Student: The target is a bacterial phage gp6-like head-tail connector protein. The site is largely helical, with aromatic and aliphatic side chains lying among charged ones, so a binder has to cover greasy surface without stranding polar groups away from water.

The target sequence is: MIVTLNEAKKYLRVDHDDDDTIIRKFIRAAETLCEGTLRKAVEPVPINKVAALFAVAYLYEHRESADMDELTRMLRYILATEREVAF

The starting nanobody is: DVQLVESGGGLVQPGGSLRLSCAASGRTDGIALMGWFRQAPGKEREFIGAIDLIFNEAYYALSEKGRFTISRDNSKNTLYLQMNSLRPEDTAVYYCAALALYLRKGKIERYWGQGTLVTVSS

Computed backbone of the complex, before any changes:
């Protein structure tokens, strides 16, 4: 896991424990989506951590109404930027 | 919209030091990454390094080893590039860039500054 529960909760501004289980599920889902986009294991470098956090926040905001195609396209954009400019 | 303004460029002698600044203004609440690029005359734009605004972690191009340091001012959205032991081949226009992630709008935007010239010459 390249993003901890604490890091995710700080980014989401969640100061309670009620959503810990679902946030952990979103962290795993975000990591899986990033792996699919990179076509390899996700290294814990800043751009990959930022992409994973973006995905967690998107899933947390949208829950059951998440558009997974839209999320995937956004992640491709973030991670392709790194490939194109060594970012 | 985000505006990025570089400053601190100028003429410096070989072996000297220079600190560049990049001030971000406008809709800065979505900025997740800021970084430095440079472009020497007749060459392609080259990535130097970046810092994330979430974890405050800097990283550098694989070719860059130790002369340049990226930092950020806690007061807000000002990025620095400290350049030491400057050489004539460091002469270039230095650009600041930012990547903004706007969750509620579903938008990702990249912004560029207009650049600041650094000339390293005797």
């Amino acid at each position: 896991m390249i993003v901890t529960l604490n890091e995710a909760k700080k980014y989401l501004r969640v100061d309670h424990d009620d959503d810990d289980t679902i946030i952990r599920k979103f962290i795993r889902a975000a990591e899986t989506l990033c792996e699919g986009t990179l076509r390899k294991a996700v290294e814990p470098v800043p751009i990959n951590k930022v992409a994973a956090l973006f995905a967690v926040a998107y899933l947390y905001e949208h829950r059951e109404s998440a558009d997974m195609d839209e999320l995937t396209r956004m992640l491709r954009y973030i991670l392709a930027t790194e490939r194109e400019v060594a970012f | 919209d985000v505006q990025l303004v570089e400053s601190g460029g100028g003429l410096v002698q070989p072996g000297g030091s220079l600190r560049l600044s990049c001030a971000a203004s406008g809709r800065t609440d979505g900025i997740a990454l800021m970084g430095w690029f440079r472009q020497a005359p007749g060459k392609e734009r080259e990535f130097i390094g970046a810092i994330d605004l979430i974890f405050n972690e800097a990283y550098y191009a694989l070719s860059e080893k130790g002369r340049f340091t990226i930092s950020r001012d806690n007061s807000k959205n000002t990025l620095y590039l400290q350049m030491n032991s400057l050489r004539p081949e460091d002469t270039a226009v230095y650009y600041c860039a930012a990547l903004a992630l706007y969750l509620r709008k579903g938008k990702i935007e990249r912004y560029w500054g207009q650049g600041t010239l650094v000339t390293v010459s005797s």

Where do they meet?

Tutor: Every structure and every shift in binding here comes from computation, not measurement. Numbering runs sequentially along each chain and follows no antibody scheme. In the binder's CDR3 loop, Leu101, Leu103 and Ile108 together cover target Phe54, Ala57, Tyr58, Met74, Tyr77 and Ile78. In CDR2, Ile54, Phe55 and Tyr59 lie across a patch including target Tyr11, Pro46, Val50 and Leu53. Leu33 in CDR1 and Phe37 in the framework both meet target Phe87.

Student: What does mutating the binder's aspartate 52 to phenylalanine do?

Tutor: Predicted binding stays about the same. This CDR2 aspartate only grazes target Pro46 and Val50, while the ring rests against Lys49, Val50 and Leu53. Binder Ile54 and Phe55 gain contact with target Lys10 but give up Leu53 and Lys49 respectively, so gains and losses may cancel. The parent sequence, meaning the best so far, changes only when a step improves on it.

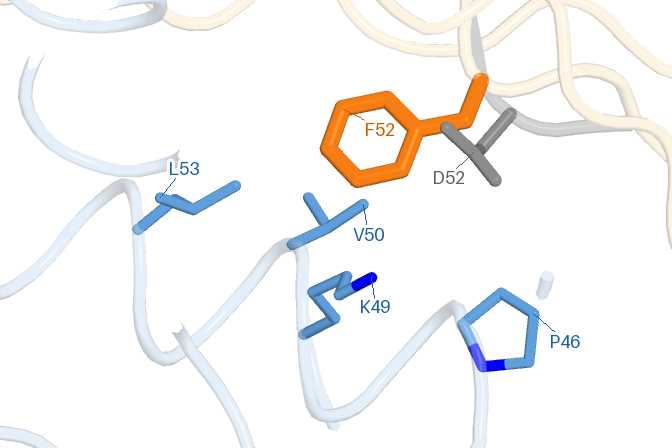
Aspartate 52 to phenylalanine beside target Pro46, Lys49, Val50 and Leu53, with the old side chain gray, the new one orange and target residues blue. Throughout, dashed lines are the polar contacts of just the one model drawn; a bond that most other predictions lack is treated as absent in the text.

Student: What about phenylalanine 55 to leucine, leucine 103 to tyrosine and arginine 104 to threonine together?

Tutor: They come out level in the prediction and are not kept. Leu55 trades target Lys49 and Leu53 for Lys10 and Tyr11, Tyr103 loses target Tyr58, and Thr104 settles against target Glu61, which the arginine hardly reaches. Their separate effects are unknown.

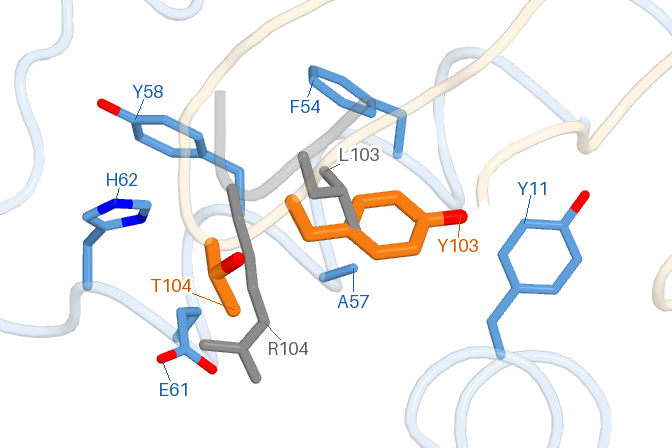
Leucine 103 to tyrosine and arginine 104 to threonine, with target Phe54, Ala57, Tyr58 and Glu61.

Student: And phenylalanine 55 to proline, leucine 99 to methionine and leucine 101 to phenylalanine?

Tutor: That variant is predicted to bind worse. It cannot be placed reliably on the target, so its contacts are unknown. In the parent sequence, Phe55 covers target Glu7, Lys49 and Leu53, Leu99 brushes Ile47, and Leu101 sits on Phe54 and Ile78. Disturbing any of these could be responsible.

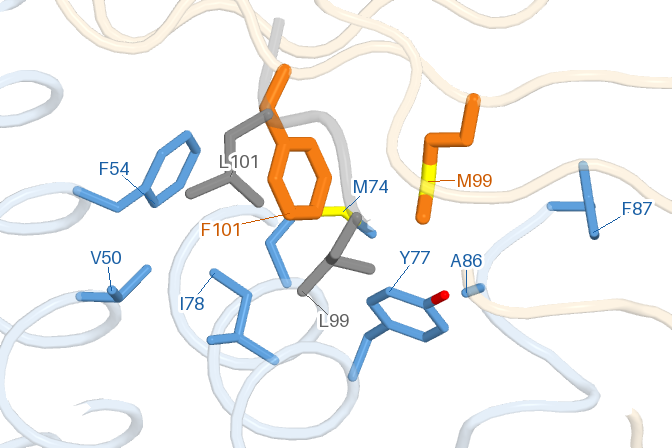
Leucine 101 to phenylalanine and leucine 99 to methionine, near target Phe54, Ile78 and Phe87.

Student: How does arginine 110 to tryptophan fare?

Tutor: The prediction is essentially unchanged, so arginine stays. At this CDR3 position it only skims the target, whereas tryptophan lies against target Ile47 and Thr81 and hydrogen-bonds to the threonine. However, binder Leu33 and Phe37 both lose target Phe87, which may offset the gain.

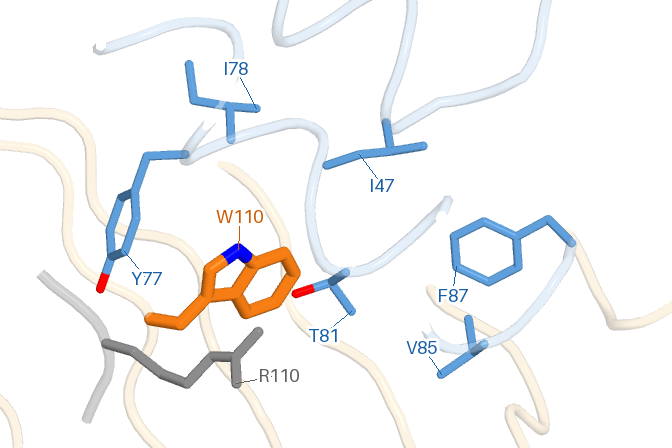
Arginine 110 to tryptophan among target Ile47, Tyr77, Thr81 and Phe87.

Student: What happens with leucine 33 to tyrosine?

Tutor: It gives a poorer predicted binder. Leucine touches target Ile47 and Phe87, both nonpolar, and the tyrosine variant has no dependable modelled position. A hydroxyl-bearing ring may be hard to accommodate there, though that is an inference.

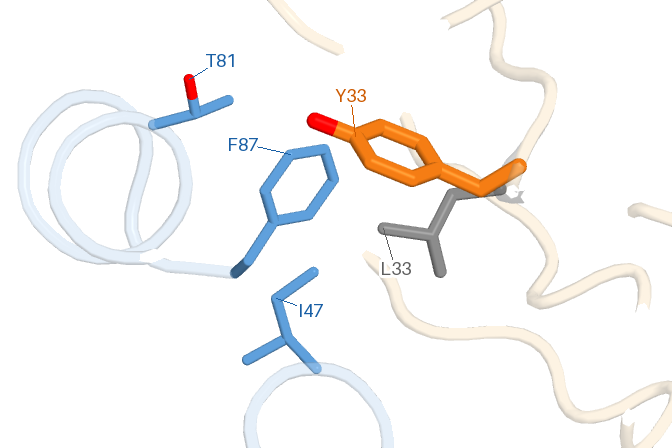
Leucine 33 to tyrosine, with target Ile47, Thr81 and Phe87.

Student: And aspartate 52 to tyrosine?

Tutor: This comes out behind in the prediction. Aspartate sits at the edge of target Pro46 and Val50, and where the variant docks is uncertain. Since phenylalanine is tolerated here, the added hydroxyl is a likelier culprit than the ring.

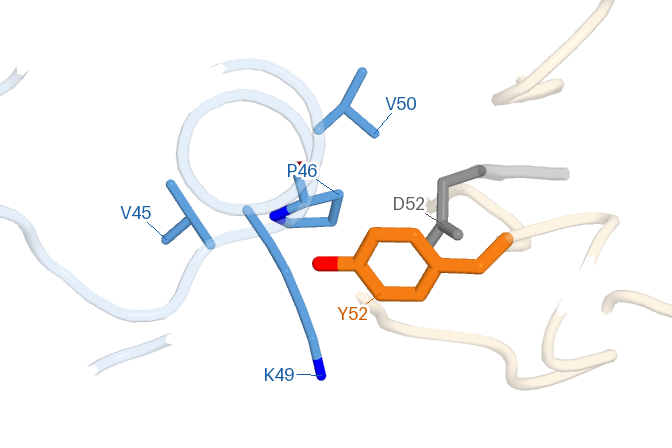
Aspartate 52 to tyrosine near target Pro46, Lys49 and Val50.

Student: What does leucine 99 to phenylalanine do?

Tutor: It is predicted to destabilize the complex, so the starting design remains the parent sequence. Leu99, in CDR3, makes only glancing contact with target Ile47, and the variant yields no trustworthy arrangement. The contacts do not explain the loss, but light contact need not mean spare room.

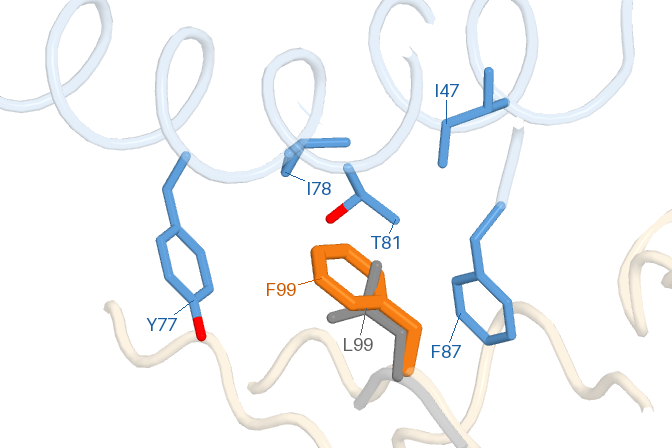
Leucine 99 to phenylalanine, with target Ile47, Ile78, Thr81 and Phe87.

Student: Suppose the step is leucine 103 to valine.

Tutor: That design is predicted to bind better and becomes the parent sequence. Valine keeps target Phe54 and Ala57, exchanges Tyr58 for Glu61, and forms a backbone hydrogen bond to His62. Binder Arg104 now leans on target Glu61, while binder Arg110 meets target Phe87 and hydrogen-bonds to its backbone. The shorter side chain plausibly lets the loop sit closer.

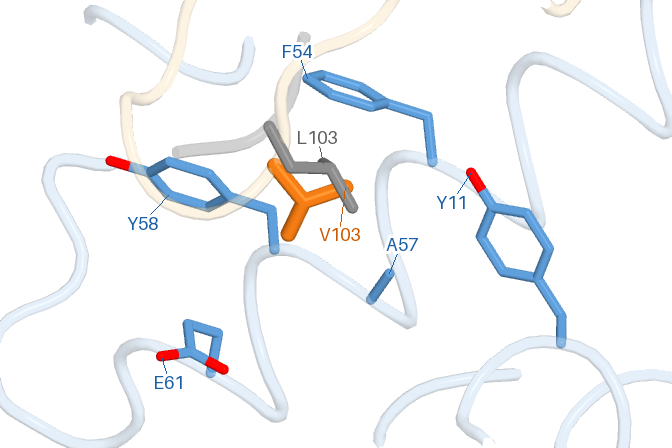
Leucine 103 to valine beside target Phe54, Ala57, Tyr58 and Glu61.

Student: From there, what about methionine 34 to phenylalanine, phenylalanine 55 to lysine and valine 103 to isoleucine?

Tutor: The combination falls behind in the prediction and is dropped. Position 34 scarcely reaches target Phe87 either way. Lys55 gives up the ring's packing and puts a positive charge near target Lys49. Ile103 gains target Tyr11 but loses Glu61 and the bond to His62. Charge repulsion and the lost bond are both plausible causes, and neither is isolated.

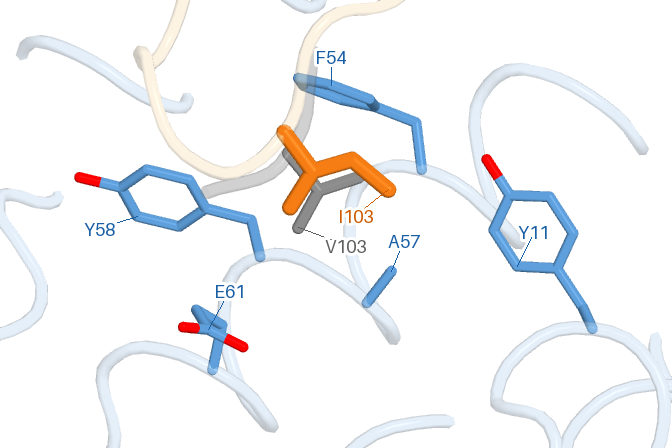
Valine 103 to isoleucine, with target Tyr11, Phe54, Ala57 and Glu61.

Student: And leucine 101 to tyrosine?

Tutor: It is predicted to bind far worse. Leucine nestles against target Phe54 and Ile78, and with tyrosine no convincing complex emerges. A larger side chain with a polar tip probably fits this greasy spot badly.

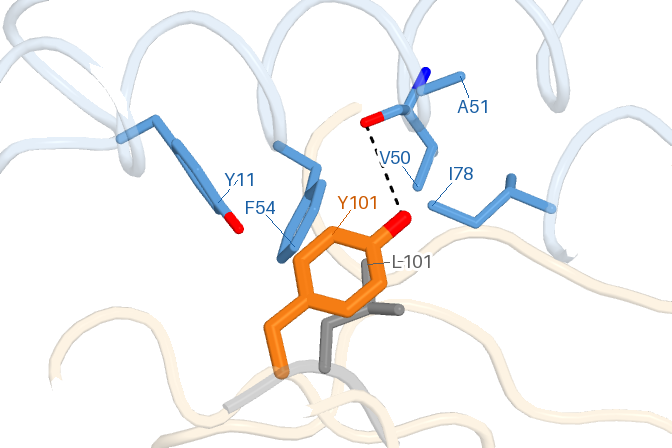
Leucine 101 to tyrosine among target Val50, Phe54 and Ile78.

Student: How about aspartate 52 to tryptophan, valine 103 to serine and isoleucine 108 to lysine?

Tutor: That is a much poorer predicted binder, with no reliable placement. In the parent sequence, Asp52 touches target Val50, Val103 covers Phe54 and Ala57, and Ile108 spans Phe54, Met74, Tyr77 and Ile78. Serine and lysine would bring polarity onto nonpolar surface, and tryptophan adds bulk, but the blame cannot be divided.

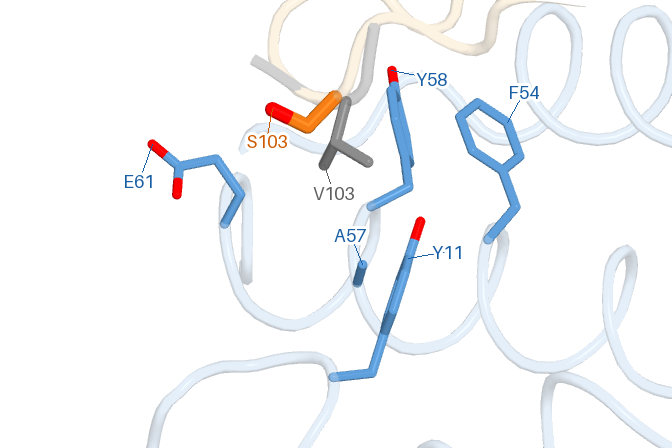
Valine 103 to serine, with the variant laid onto the earlier design's pose, near target Phe54, Ala57 and Glu61.

Student: What does leucine 101 to arginine give?

Tutor: It is predicted to destabilize the complex severely. The variant's contacts cannot be read with confidence, but leucine's partners, target Phe54 and Ile78, offer no opposite charge. Removing water from arginine there would probably be costly.

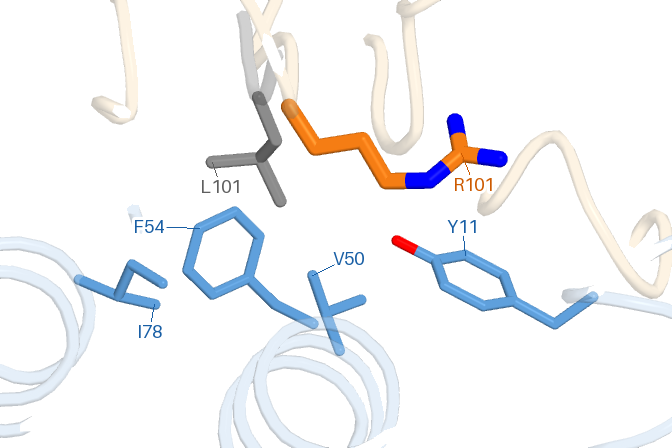
Leucine 101 to arginine, with target Tyr11, Val50, Phe54 and Ile78.

Student: And lysine 107 to methionine?

Tutor: The prediction is about even, and lysine stays. Either side chain at this CDR3 position merely brushes target Met74, so the added hydrophobicity seems to find little to cover. Binder Trp112 loses target Phe87 without evident cost.

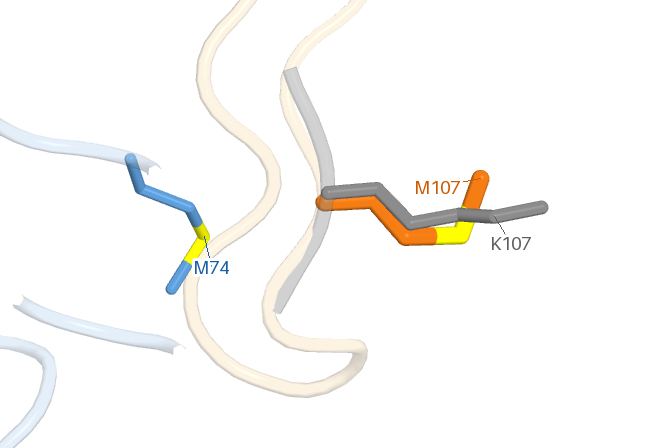
Lysine 107 to methionine beside target Met74.

Student: What about alanine 97 to tyrosine, leucine 101 to tryptophan and isoleucine 108 to phenylalanine?

Tutor: They come out far behind in the prediction. Ala97 normally sits on target Phe87, while Leu101 and Ile108 share the patch around target Phe54 and Ile78. Each mutation enlarges a side chain already in contact, so crowding is a reasonable guess, although there is no credible structure to confirm it.

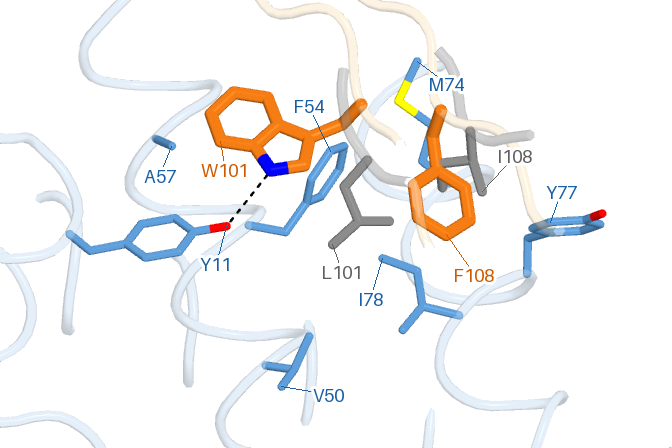
Leucine 101 to tryptophan and isoleucine 108 to phenylalanine, with target Phe54, Met74, Tyr77 and Ile78.

Student: How does glutamate 57 to leucine compare?

Tutor: It is predicted to bind about equally well and is not carried forward. Both residues rest on target Pro46 from CDR2, which suggests that this contact depends little on charge.

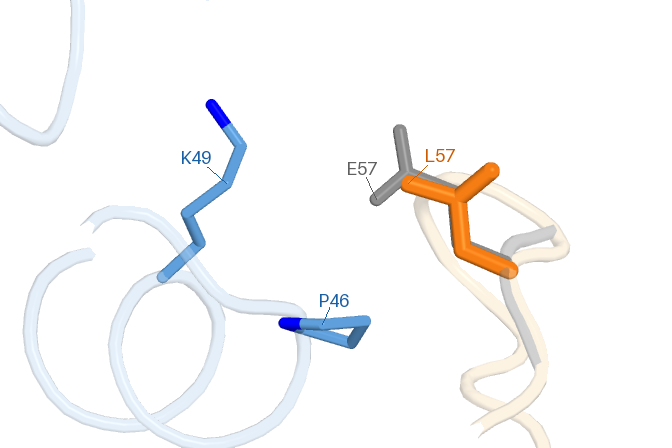
Glutamate 57 to leucine near target Pro46 and Lys49.

Student: And glycine 106 to proline?

Tutor: Proline is predicted to stabilize the complex, and it joins the parent sequence. Glycine hardly reaches target Tyr58, Glu70 and Met74, whereas the proline ring presses against them, although binder Trp112 loses target Phe87. Proline also restricts the backbone, so it may both fill a gap and hold CDR3 in shape.

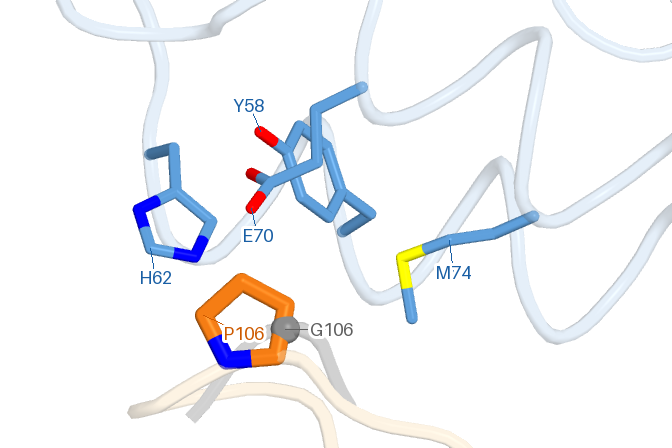
Glycine 106 to proline among target Tyr58, His62, Glu70 and Met74.

Student: What follows from leucine 33 to phenylalanine, isoleucine 54 to valine and arginine 110 to glutamate?

Tutor: This set comes out ahead in the prediction and becomes the parent sequence. Phe33 keeps target Ile47 and swaps Phe87 for Val50. Val54 holds target Tyr11 and Val50 but releases Leu53. Glu110 hydrogen-bonds to target Tyr77, as the arginine does by this stage, but gives up Phe87. Binder Asp52 and Phe55 also gain target Pro46 and Val50 respectively. Closer packing around Val50 may explain it, but no single mutation can take the credit.

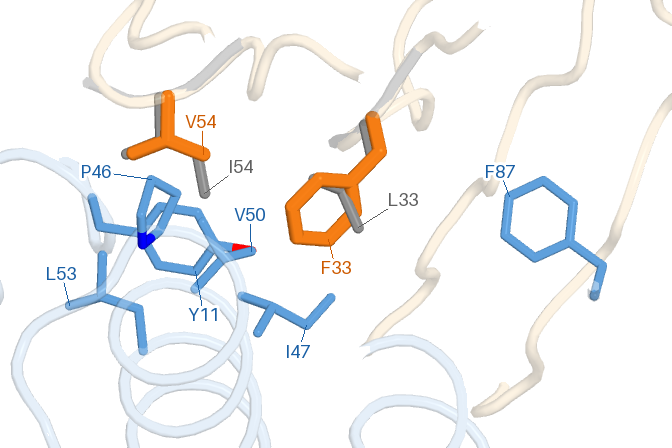
Isoleucine 54 to valine and leucine 33 to phenylalanine, with target Tyr11, Ile47, Val50 and Leu53.

Student: What does arginine 104 to alanine do?

Tutor: It makes a far poorer predicted binder, so arginine stays. Arginine lies against target Glu61, while alanine has no lasting contact, and binder Pro106 also loses target His62 and Glu70. Position 104 may help seat this part of the loop. Threonine also reaches Glu61 in an earlier, neutral combination, so the contact may matter more than the charge.

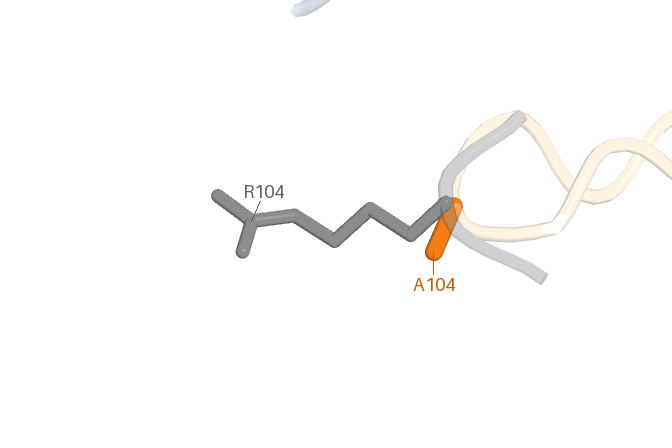
Arginine 104 to alanine, with the old binder laid onto the new pose and no target residue close enough to be drawn.

Student: And valine 54 to methionine, tyrosine 59 to valine and leucine 101 to phenylalanine?

Tutor: Together they are predicted to bind worse and are not kept. Met54 reaches target Glu7, Lys10 and Leu53 but leaves Val50, and Val59 loses the tyrosine's hold on target Pro46. Phe101 retains target Phe54 and Ile78 and adds Val50, while binder Pro106 slips off target His62. The new contacts apparently fail to repay the losses, though which mutation matters most is unclear.

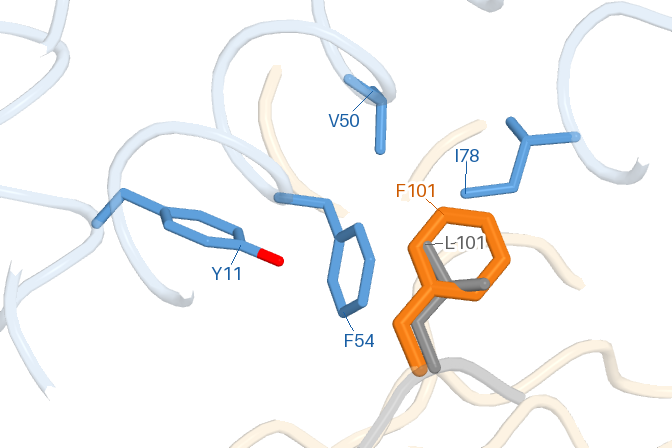
Leucine 101 to phenylalanine beside target Tyr11, Val50, Phe54 and Ile78.

Student: Which design is best overall?

Tutor: It is the one carrying leucine 103 to valine, glycine 106 to proline, leucine 33 to phenylalanine, isoleucine 54 to valine and arginine 110 to glutamate. It is predicted to bind far better than the start, and its interface is modelled with confidence.

Its sequence is: DVQLVESGGGLVQPGGSLRLSCAASGRTDGIAFMGWFRQAPGKEREFIGAIDLVFNEAYYALSEKGRFTISRDNSKNTLYLQMNSLRPEDTAVYYCAALALYVRKPKIEEYWGQGTLVTVSS

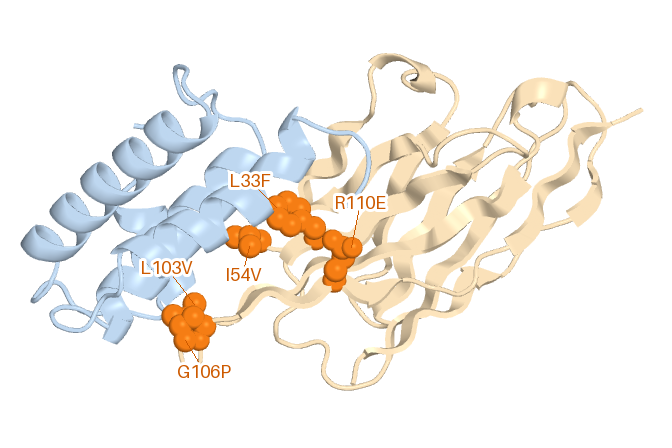
The whole final complex, with the target pale blue, the binder pale orange and side chains that differ from the start as orange spheres.

Student: So what does this target want from a binder?

Tutor: The predictions favor a compact, mostly nonpolar CDR3 face. Binder Leu101 and Ile108 cover target Phe54, Met74, Tyr77 and Ile78, and the small Val103 sits with its backbone bonded to target His62. Position 104 does well with a side chain that reaches target Glu61, and Pro106 fills the space by target Tyr58, Glu70 and Met74.

Around target Val50, the favored design uses hydrophobic Phe33, Val54 and Phe55, with Tyr59 on target Pro46. Binder Phe37, Ala97 and Leu99 meet target Phe87, and Glu110 hydrogen-bonds to target Tyr77. The choices at 33, 54 and 110 are supported only as a set.

The predictions disfavor tyrosine or arginine at 101, tyrosine at 33 or 52, phenylalanine at 99 and alanine at 104. With less certainty, they also argue against other rings at 101 and a positive charge beside target Lys49. Overall, they reward close fit more than added bulk.